Scientist: The target is a DUF1667 domain-containing protein from an Oscillospiraceae bacterium.

Target sequence: MNRELTCIICPKGCLLRVEGNESDLIATGNACPRGAQYAKQECTNPVRTLTTVLRVSNRCDTMVAVKTLRPIPKAAIPAAMAQLRNITVTAPVSIGDTVLDDLFGSPVVVTKGAE

Starting minibinder: GDDSLDKELLKFMNEMLQMIVKKASKYGKIEFKEADNPKELVKELIKVRKKLAEAKDKNSDPEVQKDIQTLMEIIQNMIQMII

The predicted pose of the binder on its target:
């Protein structure tokens, strides 16, 4: 494997290179240790933290922010978003509240609430 | 995936960004252009995050800084989710 990719861990966007076979990958170009780990994960089993906003049924022009507690497979994001589009929450909603117990292997939790 | 699902995902992401900008408007003048593709959406997300960072630097109230930081983290996660 010899692949170049852009790091998404922080806004700097380091240019990364991953080389070797799948059992012994070496990542270079990272400014921090998390960049190397990201590069190896991206080349083998890409994952993403799903982040979105949900409608609030009993408020006008209000949304809550949610995320998956753990990263989920990148390939699952379109299906996961399709499920979340049909979900509304009822205010009040607090940070840390669980909206779904399981979305492709992770709970979905509130990151910005609504009164 | 399905091309219709990809277009719906983009529409939903633009709506989320617009709602974030609306909530952020109390901290400063923050504008965005609705994106026609994921690449342009990432560019708009980066612009909004930069404007929020500027607003955070100008506001010393700890509650305002925490709220701005939360919005910036949401935007960063949206960027990471797209790319």
């Amino acid at each position: 494997m010899n692949r170049e990719l852009t790091c998404i861990i922080c806004p700097k966007g380091c240019l990364l290179r991953v080389e070797g076979n799948e059992s012994d990958l070496i990542a270079t170009g990272n400014a921090c240790p998390r960049g190397a780990q990201y590069a190896k994960q991206e080349c083998t089993n890409p994952v993403r933290t799903l982040t979105t906003v949900l409608r609030v049924s009993n408020r006008c022009d209000t949304m809550v922010a949610v995320k998956t507690l753990r990263p989920i497979p990148k390939a699952a994001i379109p299906a996961a978003m399709a499920q979340l589009r049909n979900i509304t929450v009822t205010a009040p909603v607090s940070i840390g509240d669980t909206v779904l117990d399981d979305l492709f292997g992770s709970p979905v939790v509130v990151t910005k609430g609504a009164e | 995936g399905d091309d219709s699902l990809d277009k719906e995902l983009l529409k939903f992401m633009n709506e989320m960004l617009q709602m974030i900008v609306k909530k952020a408007s109390k901290y400063g003048k923050i504008e965005f252009k609705e994106a026609d593709n994921p690449k342009e959406l990432v560019k708009e997300l980066i612009k909004v995050r930069k404007k929020l960072a500027e607003a955070k630097d100008k506001n010393s109230d700890p509650e305002v800084q925490k709220d701005i930081q939360t919005l910036m983290e949401i935007i960063q996660n949206m960027i990471q989710m797209i790319i």

Colleague: All the structures and binding changes here are computed predictions, not observations.

Scientist: Does the replacement I74Y make the binder stickier to the target?

Colleague: No, it is predicted to be far less sticky. I74, in the binder's third helix, rests against the target's A65, and with tyrosine the complex cannot be modelled reliably. The ring may be too large for that spot.

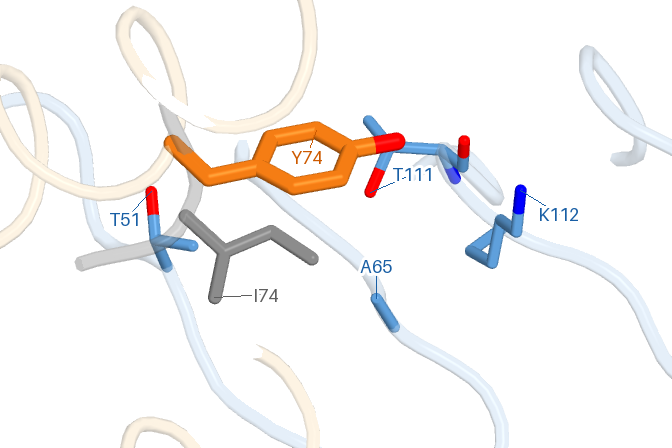
I74Y near the target's T51, A65, T111 and K112, with the old side chain gray, the new one orange and target residues blue. In every panel, a dashed line is a polar contact in that particular model; the text goes by what most predictions agree on, which may be fewer bonds.

Scientist: Would F12I be preferred over the running best?

Colleague: No, neither is predicted to bind better. F12, in the binder's first helix, lies against the target's M81 and R85, while isoleucine keeps only M81. Binder E8 and M16 gain contact with target R85 and T51, respectively, and binder I74 loses target A65. The ring seems dispensable, but F12 stays.

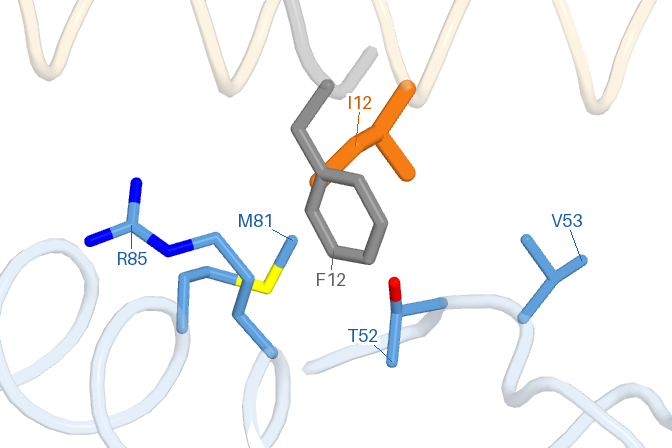
F12I with the target's T52, V53, M81 and R85.

Scientist: Does M19K weaken the binder's hold?

Colleague: Yes, the predicted hold is greatly reduced. M19, in the first helix, covers the target's V53 and M63, and the lysine variant has no dependable placement. Burying a charge against those hydrophobic side chains is probably costly.

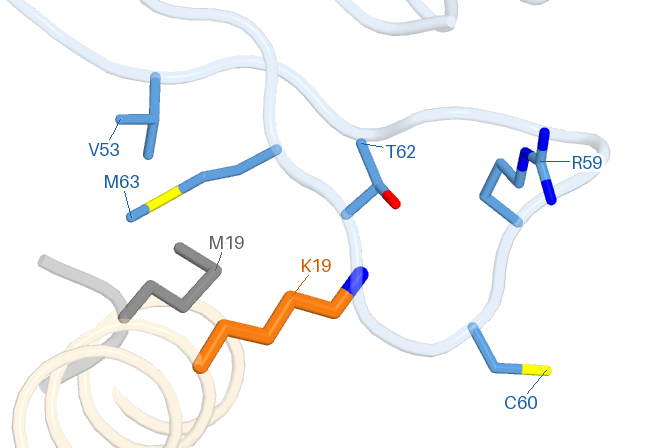
M19K with target residues including V53 and M63.

Scientist: Does M16W make it stickier?

Colleague: No, far less sticky in the prediction. Binder M16 sits against T52 and V53 on a target strand. Tryptophan leaves the binding arrangement uncertain, perhaps because its rigid rings crowd the gap between helix and strand.

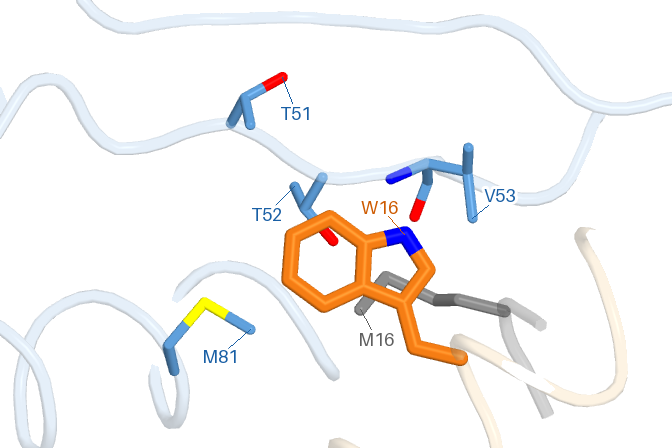
M16W with the target's T51, T52, V53 and M81.

Scientist: Would N77T be preferred?

Colleague: No, the running best is predicted to bind better. N77, in the third helix, touches the target's T51, and the variant cannot be placed with confidence. Threonine branches close to the backbone, which could suit this helical site poorly.

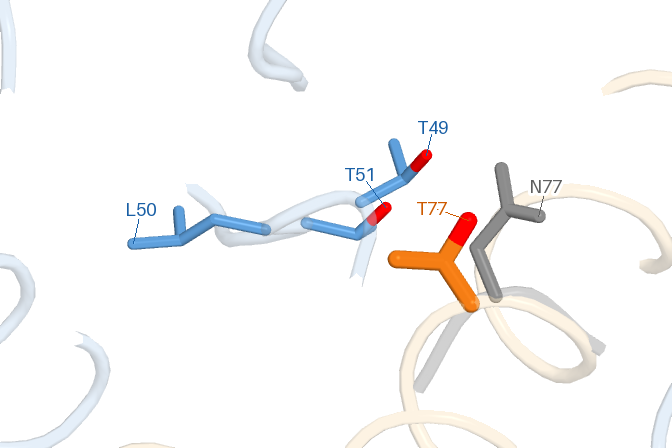
N77T laid onto the earlier design's pose, with the target's T49, L50 and T51.

Scientist: Does Q76R reduce the hold?

Colleague: Yes, the computed hold weakens. Q76, also in the third helix, has no lasting contact with the target, yet arginine makes the pose uncertain. The contacts don't explain this loss, and the starting design remains the running best.

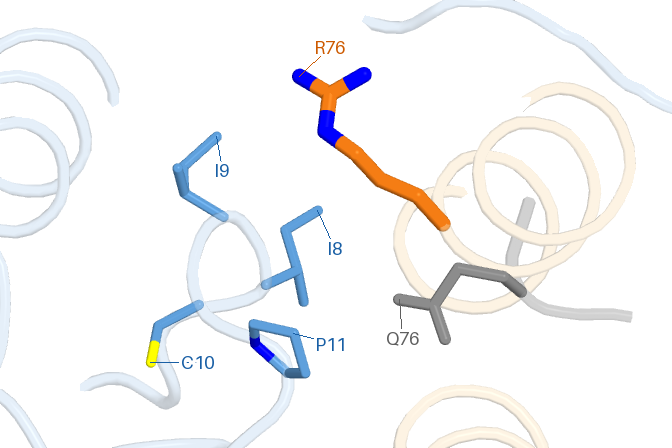
Q76R with the target's I8, I9, C10 and P11.

Scientist: Does M16N make the binder stickier?

Colleague: Yes, it is predicted to be stickier, and becomes the running best. Asparagine keeps methionine's contact with target V53 and forms a hydrogen bond to target T52. That bond may help, though a shorter side chain could simply fit better against the strand, consistent with the loss from tryptophan.

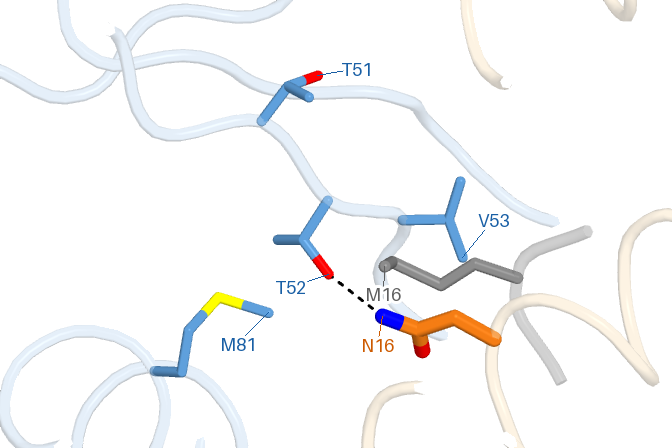
M16N with the target's T51, T52, V53 and M81.

Scientist: Would F12L be preferred over that design?

Colleague: No, their predicted binding is about equal. Leucine preserves the contacts with target M81 and R85, and binder L9 gains one with target I77. A nonaromatic hydrophobic side chain again seems sufficient, but the replacement isn't kept.

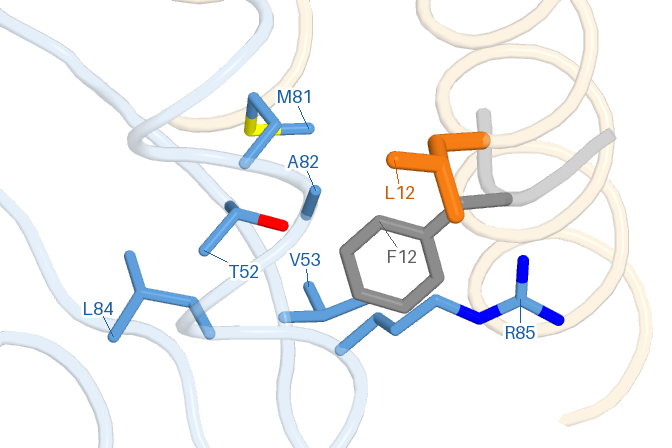
F12L with target residues including M81, A82 and R85.

Scientist: Does K23D loosen the hold?

Colleague: No, the modelled hold becomes firmer, making this the running best. Both lysine and aspartate at this first-helix position touch target M63, and binder L71 now meets target K112. A negative charge may suit the neighborhood of K112 better than a positive one, although no new salt bridge appears in this step.

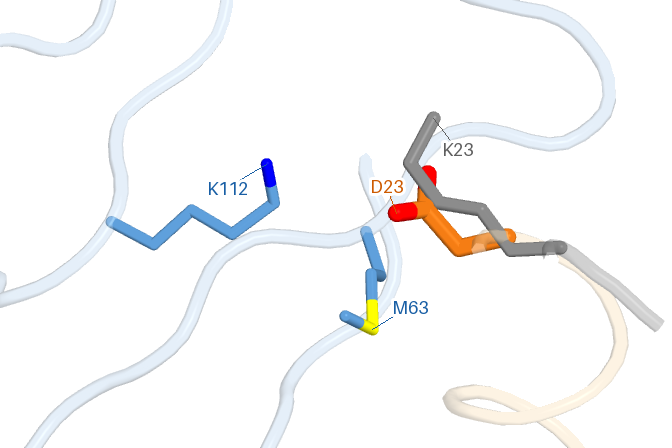
K23D with the target's M63 and K112.

Scientist: Does T70I make it stickier?

Colleague: No, it is expected to be about equally sticky. Either side chain at this third-helix position leans on target K112, while the contact between binder M81 and target M81 disappears. The extra hydrophobicity brings no evident benefit, so T70 stays.

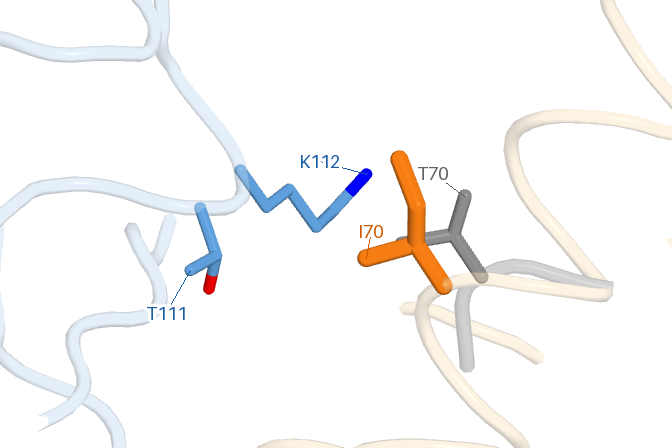
T70I with the target's T111 and K112.

Scientist: Would L9W, E15S, M19W and I74D together be preferred?

Colleague: No, the running best is predicted to bind far better. In the first helix, W9 retains leucine's contacts with target I77 and M81, but S15 gives up the salt bridge to target R85. W19 keeps target V53 while losing R55 and M63. D74 leaves target A65 and only grazes T51.

Binder N77 gains target T49, but binder I20 loses target V53 and M63, and binder D23 loses M63 too. Uncovering that hydrophobic patch plausibly matters, though no single replacement can be blamed.

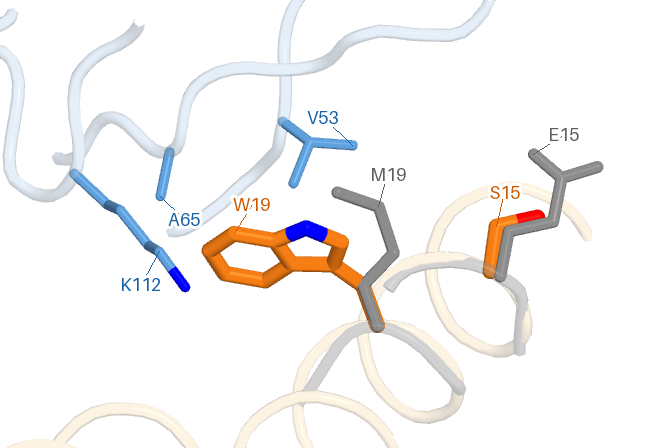
M19W and E15S, with the old binder laid onto the new pose, and the target's V53, A65 and K112.

Scientist: Does L9K alone reduce the hold?

Colleague: Yes, the predicted hold is weaker. Leucine lies against target I77 and M81, whereas lysine merely brushes target R85, and the binder shifts. Binder E15 and N16 form polar contacts with target R55, and binder L71 reaches target M63. However, binder F12, N16 and M19 lose their links to target M81, T52 and V53, respectively. This suggests that a hydrophobic residue at position 9 helps seat the first helix.

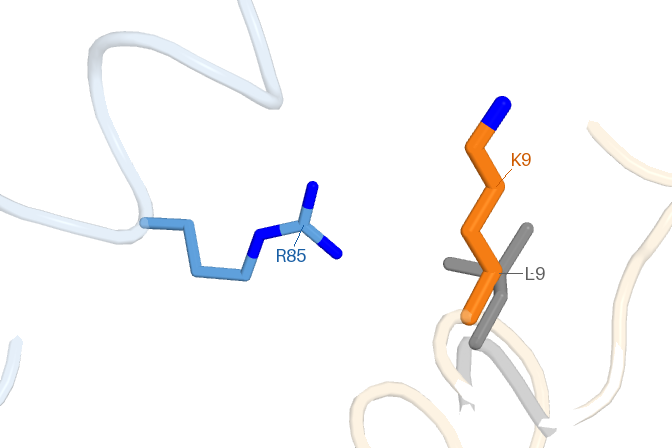
L9K, with the old binder laid onto the new pose, and the target's R85.

Scientist: Do F12I, N16A, S25G and E34P together make it stickier?

Colleague: Yes, stickier by prediction, and all four enter the running best. I12 keeps the contacts that phenylalanine has here, with target M81, A82 and R85. A16 gives up the hydrogen bond and only lightly meets target T52 and V53, while binder M19 gains target L54. Position 25 in the first helix and position 34 in a loop have no steady target contact before or after.

The credit can't be divided, but the hydrogen bond at position 16 appears unnecessary. Small size may be what asparagine and alanine both offer.

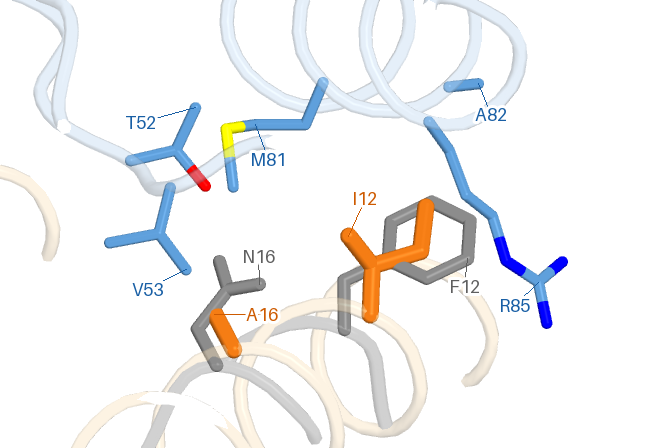
F12I and N16A with the target's T52, V53, M81, A82 and R85.

Scientist: Would D3W, D67Y, T70Q and Q80V together be preferred?

Colleague: No, neither design is predicted to bind better, so these aren't kept. Position 3, in a loop, remains without a steady contact. In the third helix, Y67 trades the salt bridge to target K112 for simple contact, and Q70 only skims target I95, T111 and K112. V80 loses target I8 but keeps the hydrogen bond to target R48, which uses the binder's backbone.

Elsewhere, binder D23 gains a salt bridge to K112 and a hydrogen bond to the backbone of target M63, and binder K26 no longer has its positive charge near K112. Binder I20 loses M63, and binder K22 loses its salt bridge to target D61. Gains and losses may cancel.

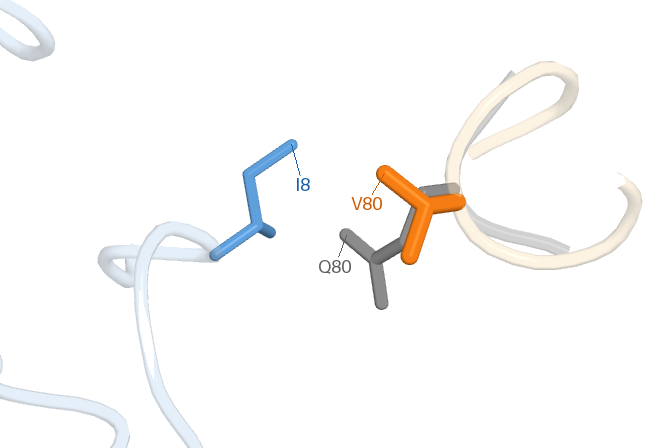
Q80V with the target's I8.

Scientist: Does N77S weaken the hold?

Colleague: No, the computed hold is essentially unaffected, and N77 stays. Serine touches target T51 just as asparagine does. Since serine also has a hydroxyl group, threonine's earlier loss may stem from its branching.

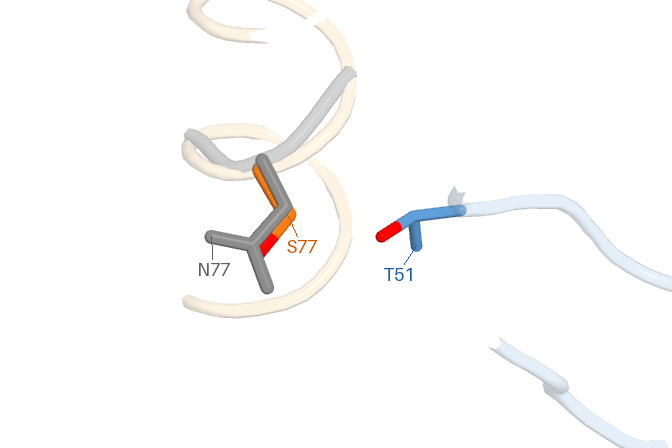
N77S with the target's T51.

Scientist: Do I12L, E15Q, N77S and M78G together make it stickier?

Colleague: No, the prediction is far less sticky. L12 keeps target M81 and R85 but loses A82, and Q15 drops the salt bridge to R85. S77 still meets target T51, whereas G78 loses methionine's contact with it. Binder L9 and M19 lose target I77 and L54, respectively, though binder D23 pairs with target K112 and binder K11 no longer sits close to R85's like charge.

Leucine at 12 and serine at 77 are each tolerated in earlier steps, so suspicion falls on the lost charge and on glycine, which can destabilize a helix. Neither is tested alone.

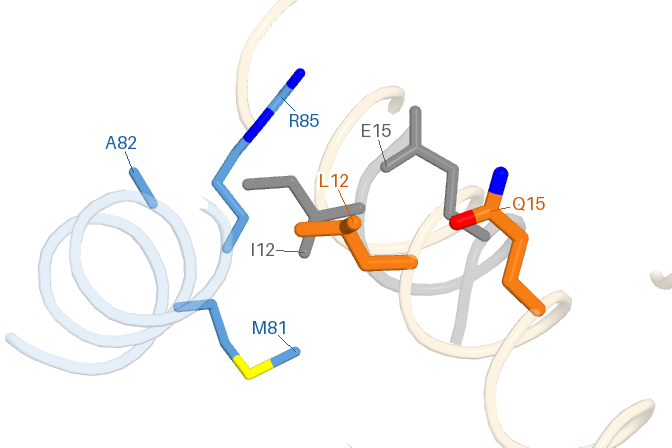
I12L and E15Q with the target's M81, A82 and R85.

Scientist: Would D3K be preferred?

Colleague: No, predicted binding is about the same, and D3 stays. Neither residue makes steady contact from this loop, which may be why the charge matters little. Binder M81 loses target T51 without evident cost.

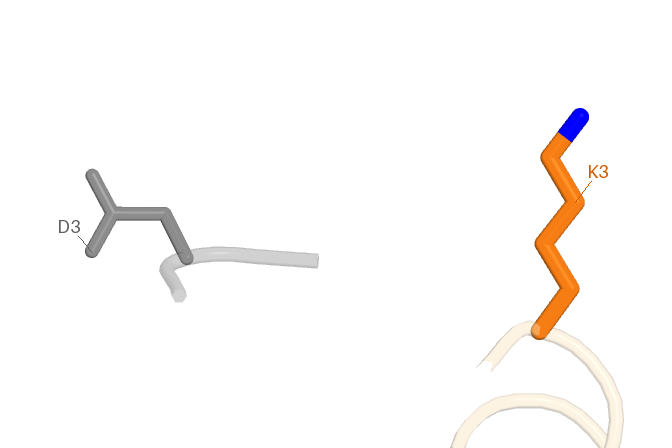
D3K, with the old binder laid onto the new pose and no target residue close enough to draw.

Scientist: Does T70I reduce the hold of the current running best?

Colleague: No, the modelled hold is again unaffected. Isoleucine rests on target K112 as threonine does, gaining no new partner, and isn't kept.

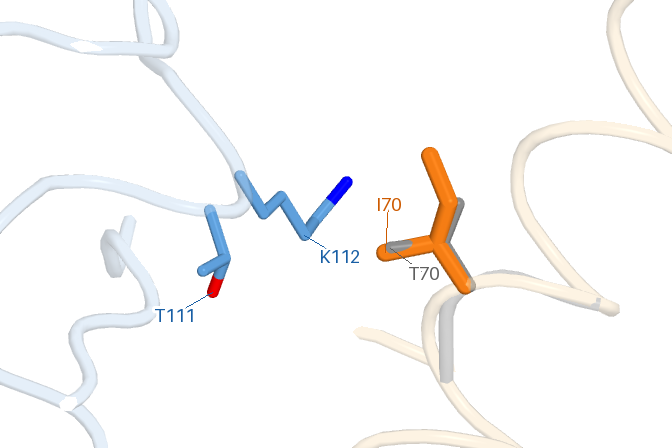
T70I beside the target's T111 and K112.

Scientist: Does I74V make it stickier?

Colleague: No, about equally sticky by prediction, so I74 stays. Isoleucine's contact with target A65 gives way to glancing contacts with T51, V53 and A65. The site seems to accept a slightly smaller hydrophobic residue much more readily than tyrosine.

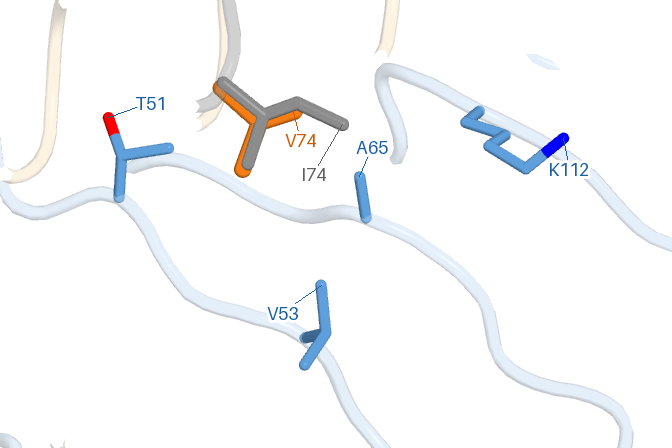
I74V with the target's T51, V53, A65 and K112.

Scientist: Which design is best overall?

Colleague: The one carrying F12I, M16A, K23D, S25G and E34P. It is predicted to bind far better than the start, with a confidently modelled interface.

Its sequence is: GDDSLDKELLKIMNEALQMIVKDAGKYGKIEFKPADNPKELVKELIKVRKKLAEAKDKNSDPEVQKDIQTLMEIIQNMIQMII

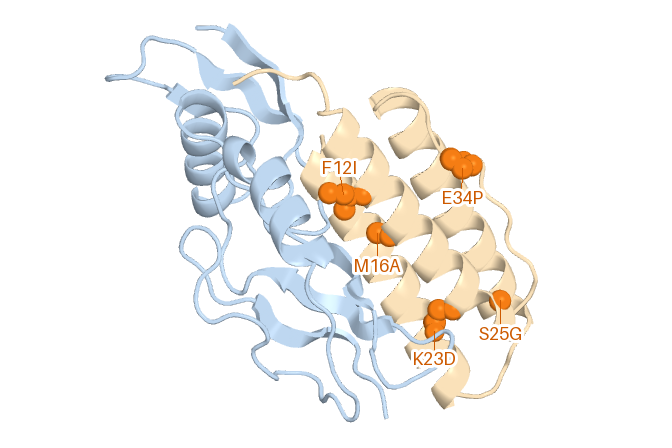
The whole final complex, with the target pale blue, the binder pale orange and side chains that differ from the start as orange spheres.

Scientist: What does this target want from a binder?

Colleague: The predictions favor hydrophobic side chains along the binder's first helix: L9 and I12 against the target helix bearing I77 and M81, and M19 and I20 over target V53 and M63. Position 12 also accepts leucine or phenylalanine. Position 16 favors something small, such as alanine or asparagine, and position 23 favors aspartate over lysine.

In the third helix, they favor isoleucine or valine at 74, near target A65, and asparagine or serine at 77, beside target T51. Binder M78 and M81 add hydrophobic contact, and the backbone at binder 80 and 83 hydrogen-bonds to target R48. Salt bridges join binder E8 and E15 to target R85, binder K22 to target D61, and binder D67 to target K112, though their individual worth is untested.

The predictions argue against lysine at 9 or 19, tryptophan at 16, tyrosine at 74, arginine at 76 and threonine at 77. More tentatively, they discourage removing the charge at 15 together with the side chain at 78.